# Side-chain replacements in a minibinder against a transposase

The target was a transposase from Betaproteobacteria, or possibly one domain of it.

Target sequence: MAGLATIEEFEEDLEALYETHPDVAGLIDALIEELGNDEDYLQTLLDDVPKWHFMYQPAFEFKLFSEARKSNRSIYSLKLYDLDGSKIPFRVFVTYDRAVNEYLVLSVQPRKTCYDTSTADYRDLCDRYDRLNIFAH

Starting binder sequence: ESEETRRFRILVELTIEFRRQVRNADGPEVRRAFRRVRETFRARLGDGADFELFMQFLRLAFS

Predicted complex (target, then binder):
Amino acid sequence: MAGLATIEEFEEDLEALYETHPDVAGLIDALIEELGNDEDYLQTLLDDVPKWHFMYQPAFEFKLFSEARKSNRSIYSLKLYDLDGSKIPFRVFVTYDRAVNEYLVLSVQPRKTCYDTSTADYRDLCDRYDRLNIFAH
Amino acid sequence: ESEETRRFRILVELTIEFRRQVRNADGPEVRRAFRRVRETFRARLGDGADFELFMQFLRLAFS
């Protein structure tokens, strides 16, 4: 069964977010904890069919991050919904490590800048992914 | 006391306490305060309602 873990840099991102956007950070923290305890649901994240998870609490969308795919990085985005049905203005970035059958939570970034590949934030996400050596060779 | 009234009372109590704990708190302290709220919901209210109440708590605490 698939598991879920976080890298230390994500935990640092989350703690910083608690200082500036504590309600957003609390919601993200809750989703990651719920998914980490839900091995059967984690299995469904690998399926192409359901990318909208409106019945999950908190609700979210999970899909391939196309900007990273353009540079051969298999990174996915989580987009959470709040109680009002609006997407929160942050994206959570995740990868999957086939060798240990485990998702790894890499980063949380503002929506406004996460798609701009010229930013330091985007480079940092890519560096976090690259250090994992998931697809080394 | 009805279950609905009990849940609301707990929600209000936790919101007041949370706001006190996070006054001038850094990120890790706020995270710990959130963790206490979630643990209290689980302990006092059971699995089925805890996330819905957590979302209502977020609405009250940050409105």

All structures and binding effects described here were predicted by computation, and none was measured.

## 1. D26->S + V30->I

The binder's loop residue D26 grazed target E19, while V30, in helix 2, rested against target Y18. The mutant was predicted to bind better and became the current lead.

S26 and I30 kept the same partners. Removing a negative charge near E19 may have eased repulsion, or the larger isoleucine may have covered Y18 more fully, but the two replacements were not tested separately.

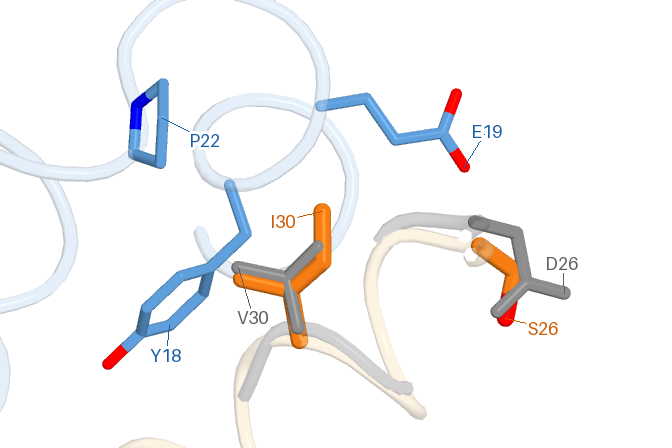
V30->I and D26->S near target Y18, E19 and P22, with old side chains in gray, new ones in orange and target residues in blue. Dashes in these pictures mark polar contacts in a single prediction; the text follows the consensus of the predictions, so the two can differ.

## 2. F51->Y

In binder helix 3, F51 lay against target L27, Q57 and P58. Adding a hydroxyl to its ring was expected to hurt binding, so the lead was retained.

Y51 left those partners for target E34 and A59. In this setting, the more polar ring apparently could not occupy the phenylalanine's place.

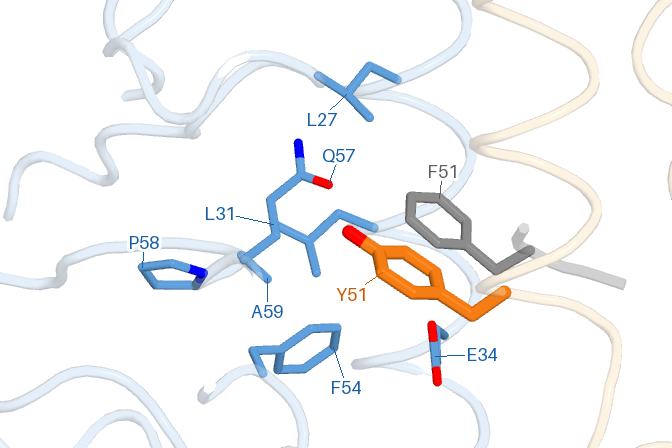
F51->Y among target L27, E34, Q57, P58 and A59.

## 3. R42->H

R42, in binder helix 2, formed a salt bridge with target E33. The histidine mutant was predicted to bind worse and was set aside.

H42 made no lasting contact with the target. Shorter and mostly uncharged at neutral pH, histidine probably lacked both the reach and the charge to pair with E33.

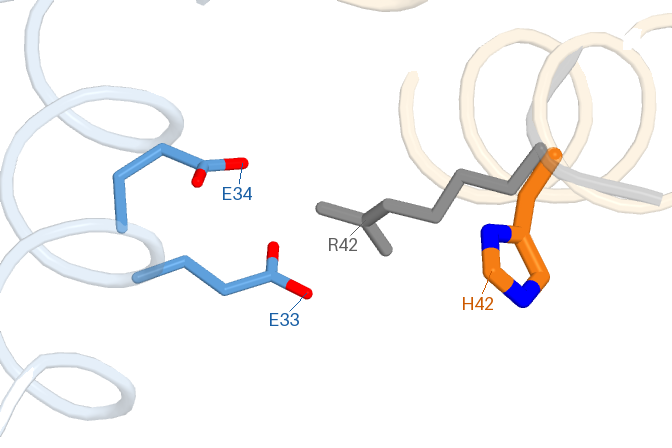
R42->H beside target E33 and E34.

## 4. F62->M

Near the end of binder helix 3, F62 covered target P22 and D23. Methionine was predicted to destabilize the complex greatly and was not kept.

M62 touched the same residues, although binder F54 lost contact with target G26. Aromatic rings often stack well on proline, and a flexible chain may have been a poor substitute for that flat face.

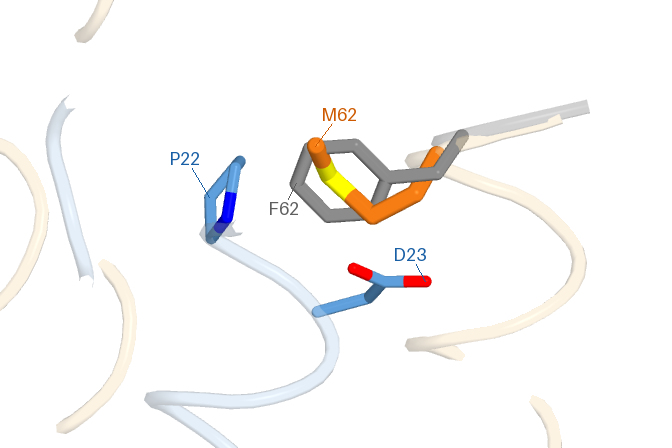
F62->M against target P22 and D23.

## 5. L58->M

L58, in binder helix 3, leaned on target D23. This replacement was expected to hurt, and the lead stood.

M58 reached target L27 as well as D23, so lost contacts did not explain the result. Leucine's compact shape may simply have fitted better.

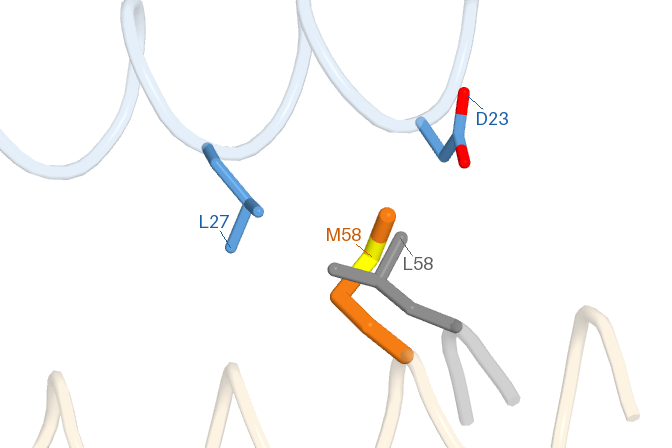
L58->M near target D23 and L27.

## 6. R42->K + L58->M

Binder R42 paired with target E33, and binder L58 touched target D23. The double mutant was predicted to bind far worse and was dropped.

K42 formed salt bridges with target E33 and E34, while M58 moved onto target G26 and L27. Despite gains elsewhere, binder P28, F34 and F54 lost their contacts with target E15, P22 and G26, respectively. Methionine had already been unfavorable alone, and this wider rearrangement may have added to the cost.

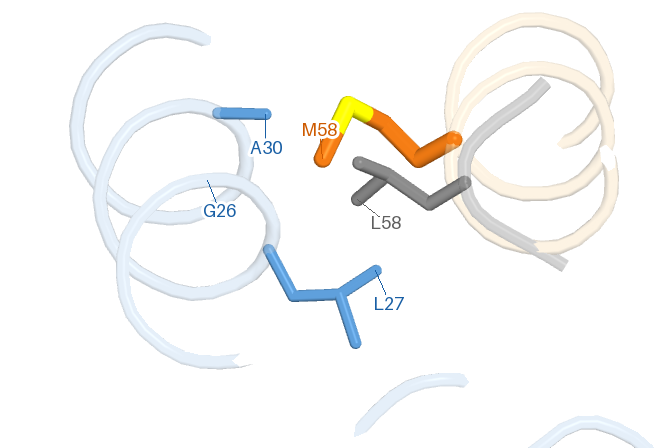
L58->M near target G26, L27 and A30, with the old binder laid onto the new pose.

## 7. D47->P + F51->Y + F54->I

The binder's loop residue D47 had no steady partner on the target. In helix 3, F51 contacted target L27, Q57 and P58, and F54 lay over target G26. Together the replacements were predicted to stabilize the complex, and this mutant became the current lead.

P47 stayed off the target, and I54 only brushed target L27 and A30. Y51 met target W52 and A59 and hydrogen-bonded to the backbone of target Y81. Binder L58 gained contact with target G26, while binder F34 left target Y18 and P22.

Because tyrosine alone had been unfavorable, context evidently mattered. The smaller residue at 54 may have made room for it, or proline may have stiffened the loop.

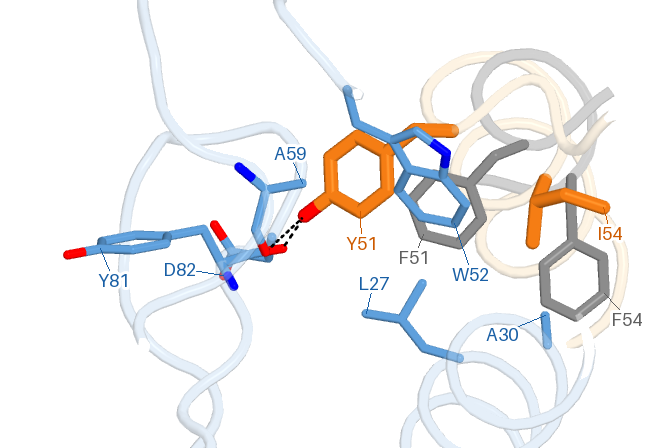
F51->Y and F54->I near target L27, A30, W52, A59 and Y81, with the old binder laid onto the new pose.

## 8. R42->K

Binder R42 still formed its salt bridge with target E33. Lysine was predicted to leave binding essentially unchanged, and the lead kept arginine.

K42 preserved the bridge. Taken with the histidine result, this suggested that the position needed a long, positively charged side chain of either kind.

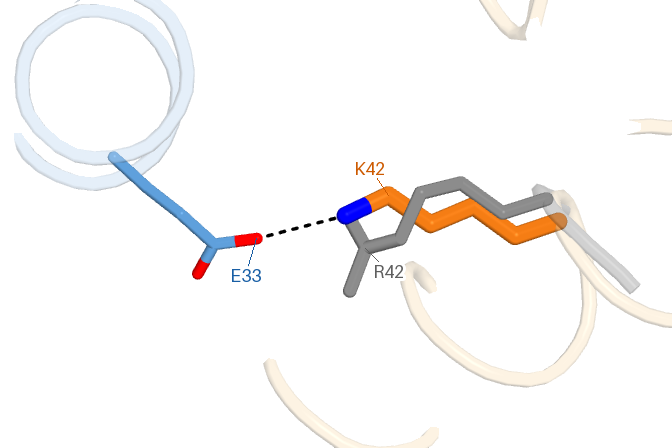
R42->K opposite target E33.

## 9. M55->R

M55, in binder helix 3, nestled against target L27, D82 and L83. The arginine mutant was predicted to bind better and took over as the current lead.

R55 lay along target L27, A59 and L83 and hydrogen-bonded to the backbone of target Y81 and D82. Binder Q56 also reached target L83, although binder P28 lost contact with target E15. Arginine probably suited this site because its hydrocarbon stem replaced methionine's packing while its tip donated hydrogen bonds to the loop.

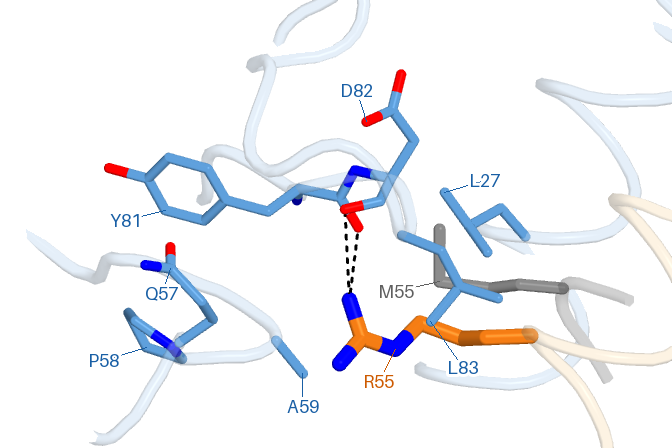
M55->R among target L27, A59, Y81, D82 and L83.

## 10. R38->K + Y51->F + F62->H

R38, in binder helix 2, rested on target A30 and paired with E33. By now, binder Y51 sat among target L27, A30, L31 and A59, hydrogen-bonded to the L27 backbone. Binder F62 covered target P22 and D23. The combination was expected to hurt binding severely and was discarded.

K38 kept the salt bridge but left A30, F51 kept the packing without the hydrogen bond, and H62 retained its partners. The bridge between binder R59 and target D84 also disappeared. Several small losses may have accumulated, with no one replacement identifiable as the cause.

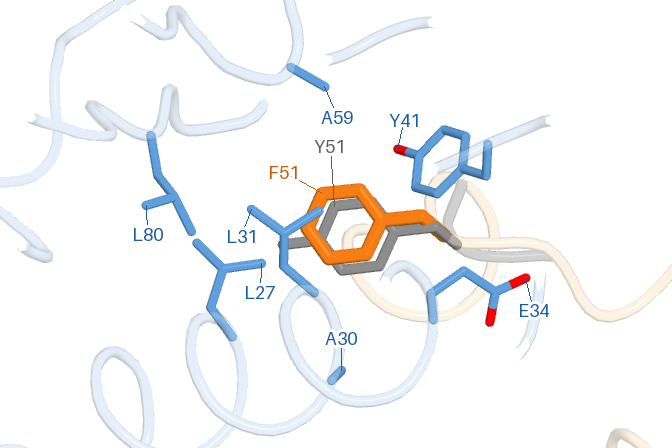
Y51->F among target L27, A30, L31 and A59.

## 11. I30->V + E52->D + Q56->M

Binder I30 touched target Y18 and P22. In binder helix 3, E52 skimmed target A59 and L83, and Q56 contacted L83. No appreciable change in binding was predicted, so the lead remained.

V30 kept only Y18, D52 drew away from the target, and M56 stayed on L83. Binder R59 gained a salt bridge to target D82 as binder R55 lost its hydrogen bond there. These positions were either tolerant of such changes or their effects cancelled.

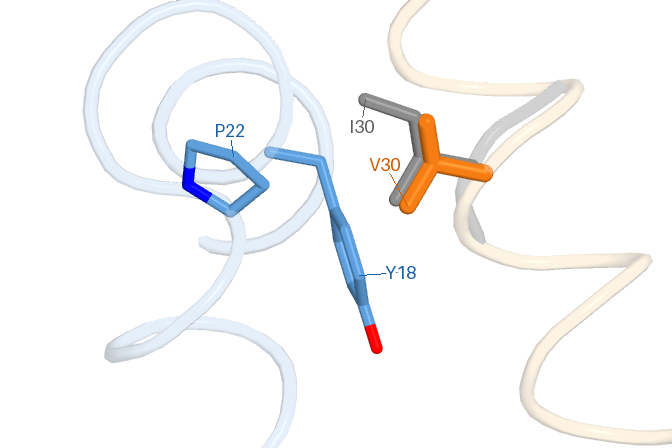
I30->V beside target Y18 and P22.

## 12. R38->L + Y51->E + R59->Y

Binder R38 contacted target A30 and E33, and binder Y51 occupied the site around target L27 and L31. R59, in binder helix 3, lay on target L83 and paired with D84. The mutant was predicted to bind much worse and was not pursued.

L38 and Y59 kept their packing but could not form the salt bridges. E51 made only glancing contact with target Y41, A59 and F60. Placing a charge at a largely nonpolar site was plausibly costly too, and new bridges from binder R35 to target D29 and E33 did not compensate.

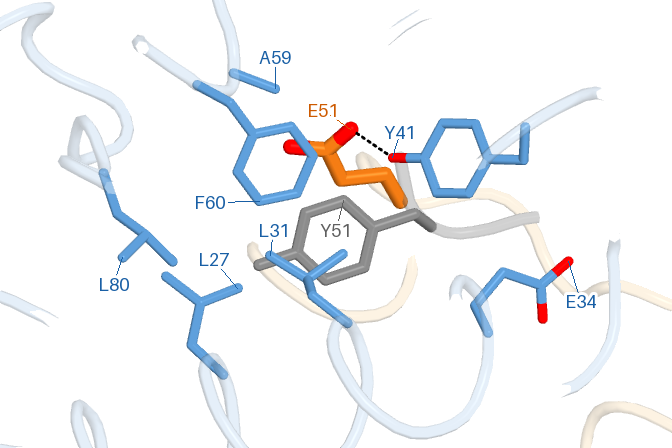
Y51->E near target L27, L31, Y41, A59 and F60.

## 13. F34->W + L58->I

F34, in binder helix 2, lay over target G26 and A30, and binder L58 touched target G26 and L27. The pair was predicted to destabilize the complex, leaving the lead in place.

W34 hydrogen-bonded to the G26 backbone but left A30, while I58 lost L27. Binder Y51 also lost its hydrogen bond to L27. The larger ring or the differently branched isoleucine may have disturbed the close fit against this target helix.

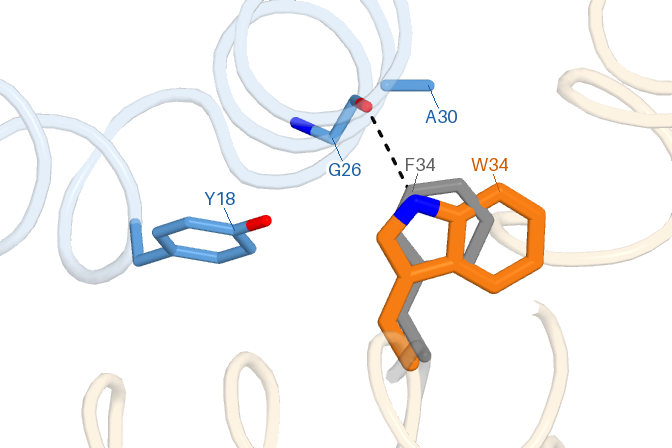
F34->W near target Y18, G26 and A30.

## 14. F34->N + R38->A

Binder F34 covered target G26 and A30, while binder R38 touched A30 and paired with target E33. Shrinking both was expected to hurt greatly, and neither change was kept.

N34 hydrogen-bonded to target Y18, and A38 no longer engaged the target. The new polar contact probably could not repay the loss of a ring's packing and a salt bridge.

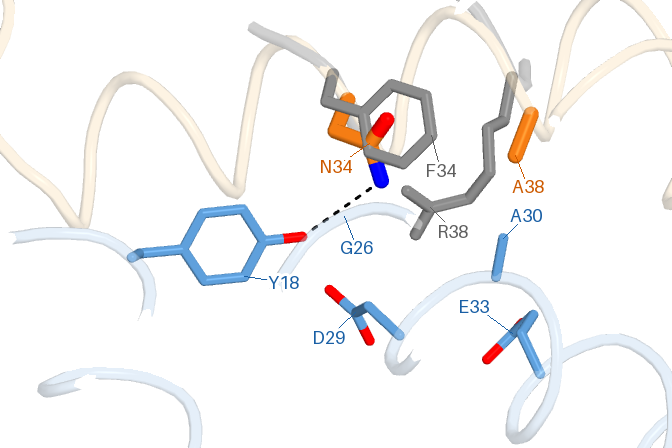
F34->N and R38->A facing target Y18, G26, A30 and E33.

## 15. E52->D + L58->F + R59->L

Binder E52 grazed target A59 and L83, binder L58 contacted target G26 and L27, and binder R59 engaged target L83 and D84. This mutant was predicted to bind substantially worse and was passed over.

D52 still brushed A59, F58 kept leucine's partners, and L59 held L83 without the salt bridge. Since D52 had appeared in a neutral mutant, the lost charge at 59 or crowding at 58 seemed the likelier cause.

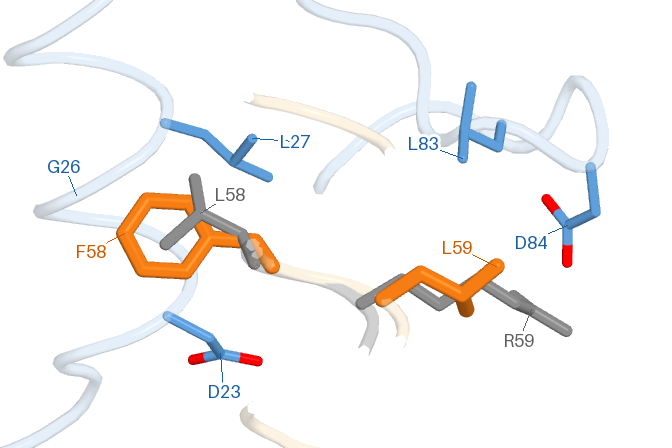
L58->F and R59->L near target G26, L27, L83 and D84.

## 16. G27->F + F34->Y

G27, at the start of binder helix 2, made a backbone hydrogen bond to target E19, and binder F34 lay on target G26 and A30. These replacements were predicted to destabilize the complex strongly and were not adopted.

The binder shifted on the target. F27 met target E15 and Y18 in place of the E19 bond, Y34 hydrogen-bonded to the G26 backbone but left A30, and binder I30 lost target Y18 and P22. A bulky ring replacing glycine may have forced the shift, though the tyrosine could have contributed.

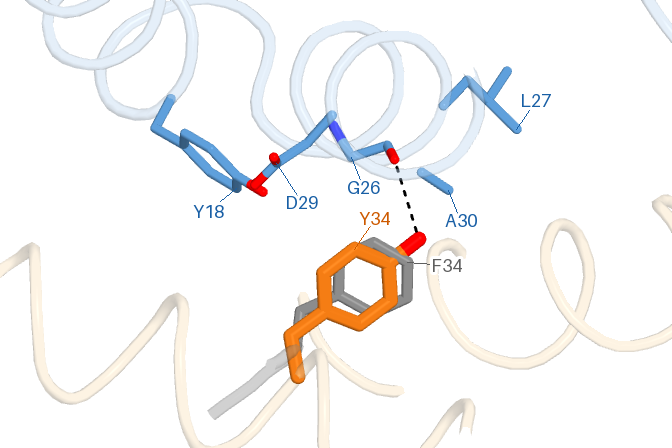
F34->Y near target Y18, G26, L27, D29 and A30.

## The final design

The best design was mutant 9, carrying D26->S + V30->I + D47->P + F51->Y + F54->I + M55->R. It was predicted to bind far better than the starting binder, with a confidently modelled interface.

Final binder sequence: ESEETRRFRILVELTIEFRRQVRNASGPEIRRAFRRVRETFRARLGPGADYELIRQFLRLAFS

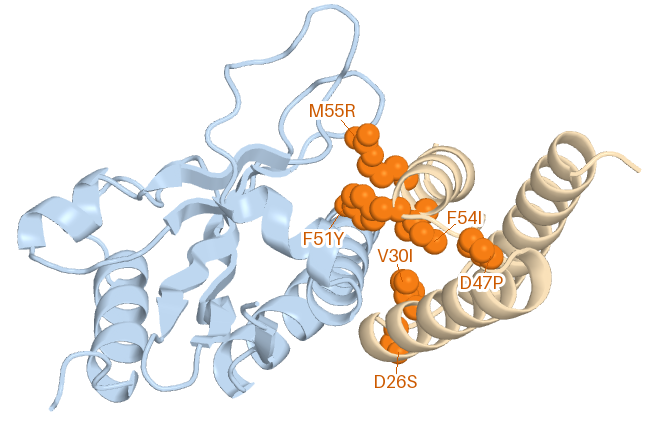
The final complex, with the target in pale blue, the binder in pale orange and side chains that differ from the start as orange spheres.

## What the target wants from a binder

The predictions favored close nonpolar packing along the target's P22 to L31 stretch: binder F62 on P22 and D23, L58 on G26 and L27, and F34 over G26 and A30. Tyrosine at binder position 51 suited the neighboring L27, L31 and A59 site, but was favored only when introduced with P47 and I54.

Around this core, the models favored long, positively charged side chains. Binder R38 and either arginine or lysine at 42 paired with target E33, and binder R59 with target D84. Binder R31, never varied, met target E11, E15 and D29. Binder R55 was the clearest single gain, combining packing with hydrogen bonds to the target's Y81 and D82 backbone. Binder positions 30, 52 and 56 appeared more forgiving.

The predictions argued against methionine at binder position 58 or 62 and histidine at 42. With less certainty, because the changes came in groups, they also disfavored bulk at 27, replacing F34, an acid at 51, and removing the positive charge at 38 or 59.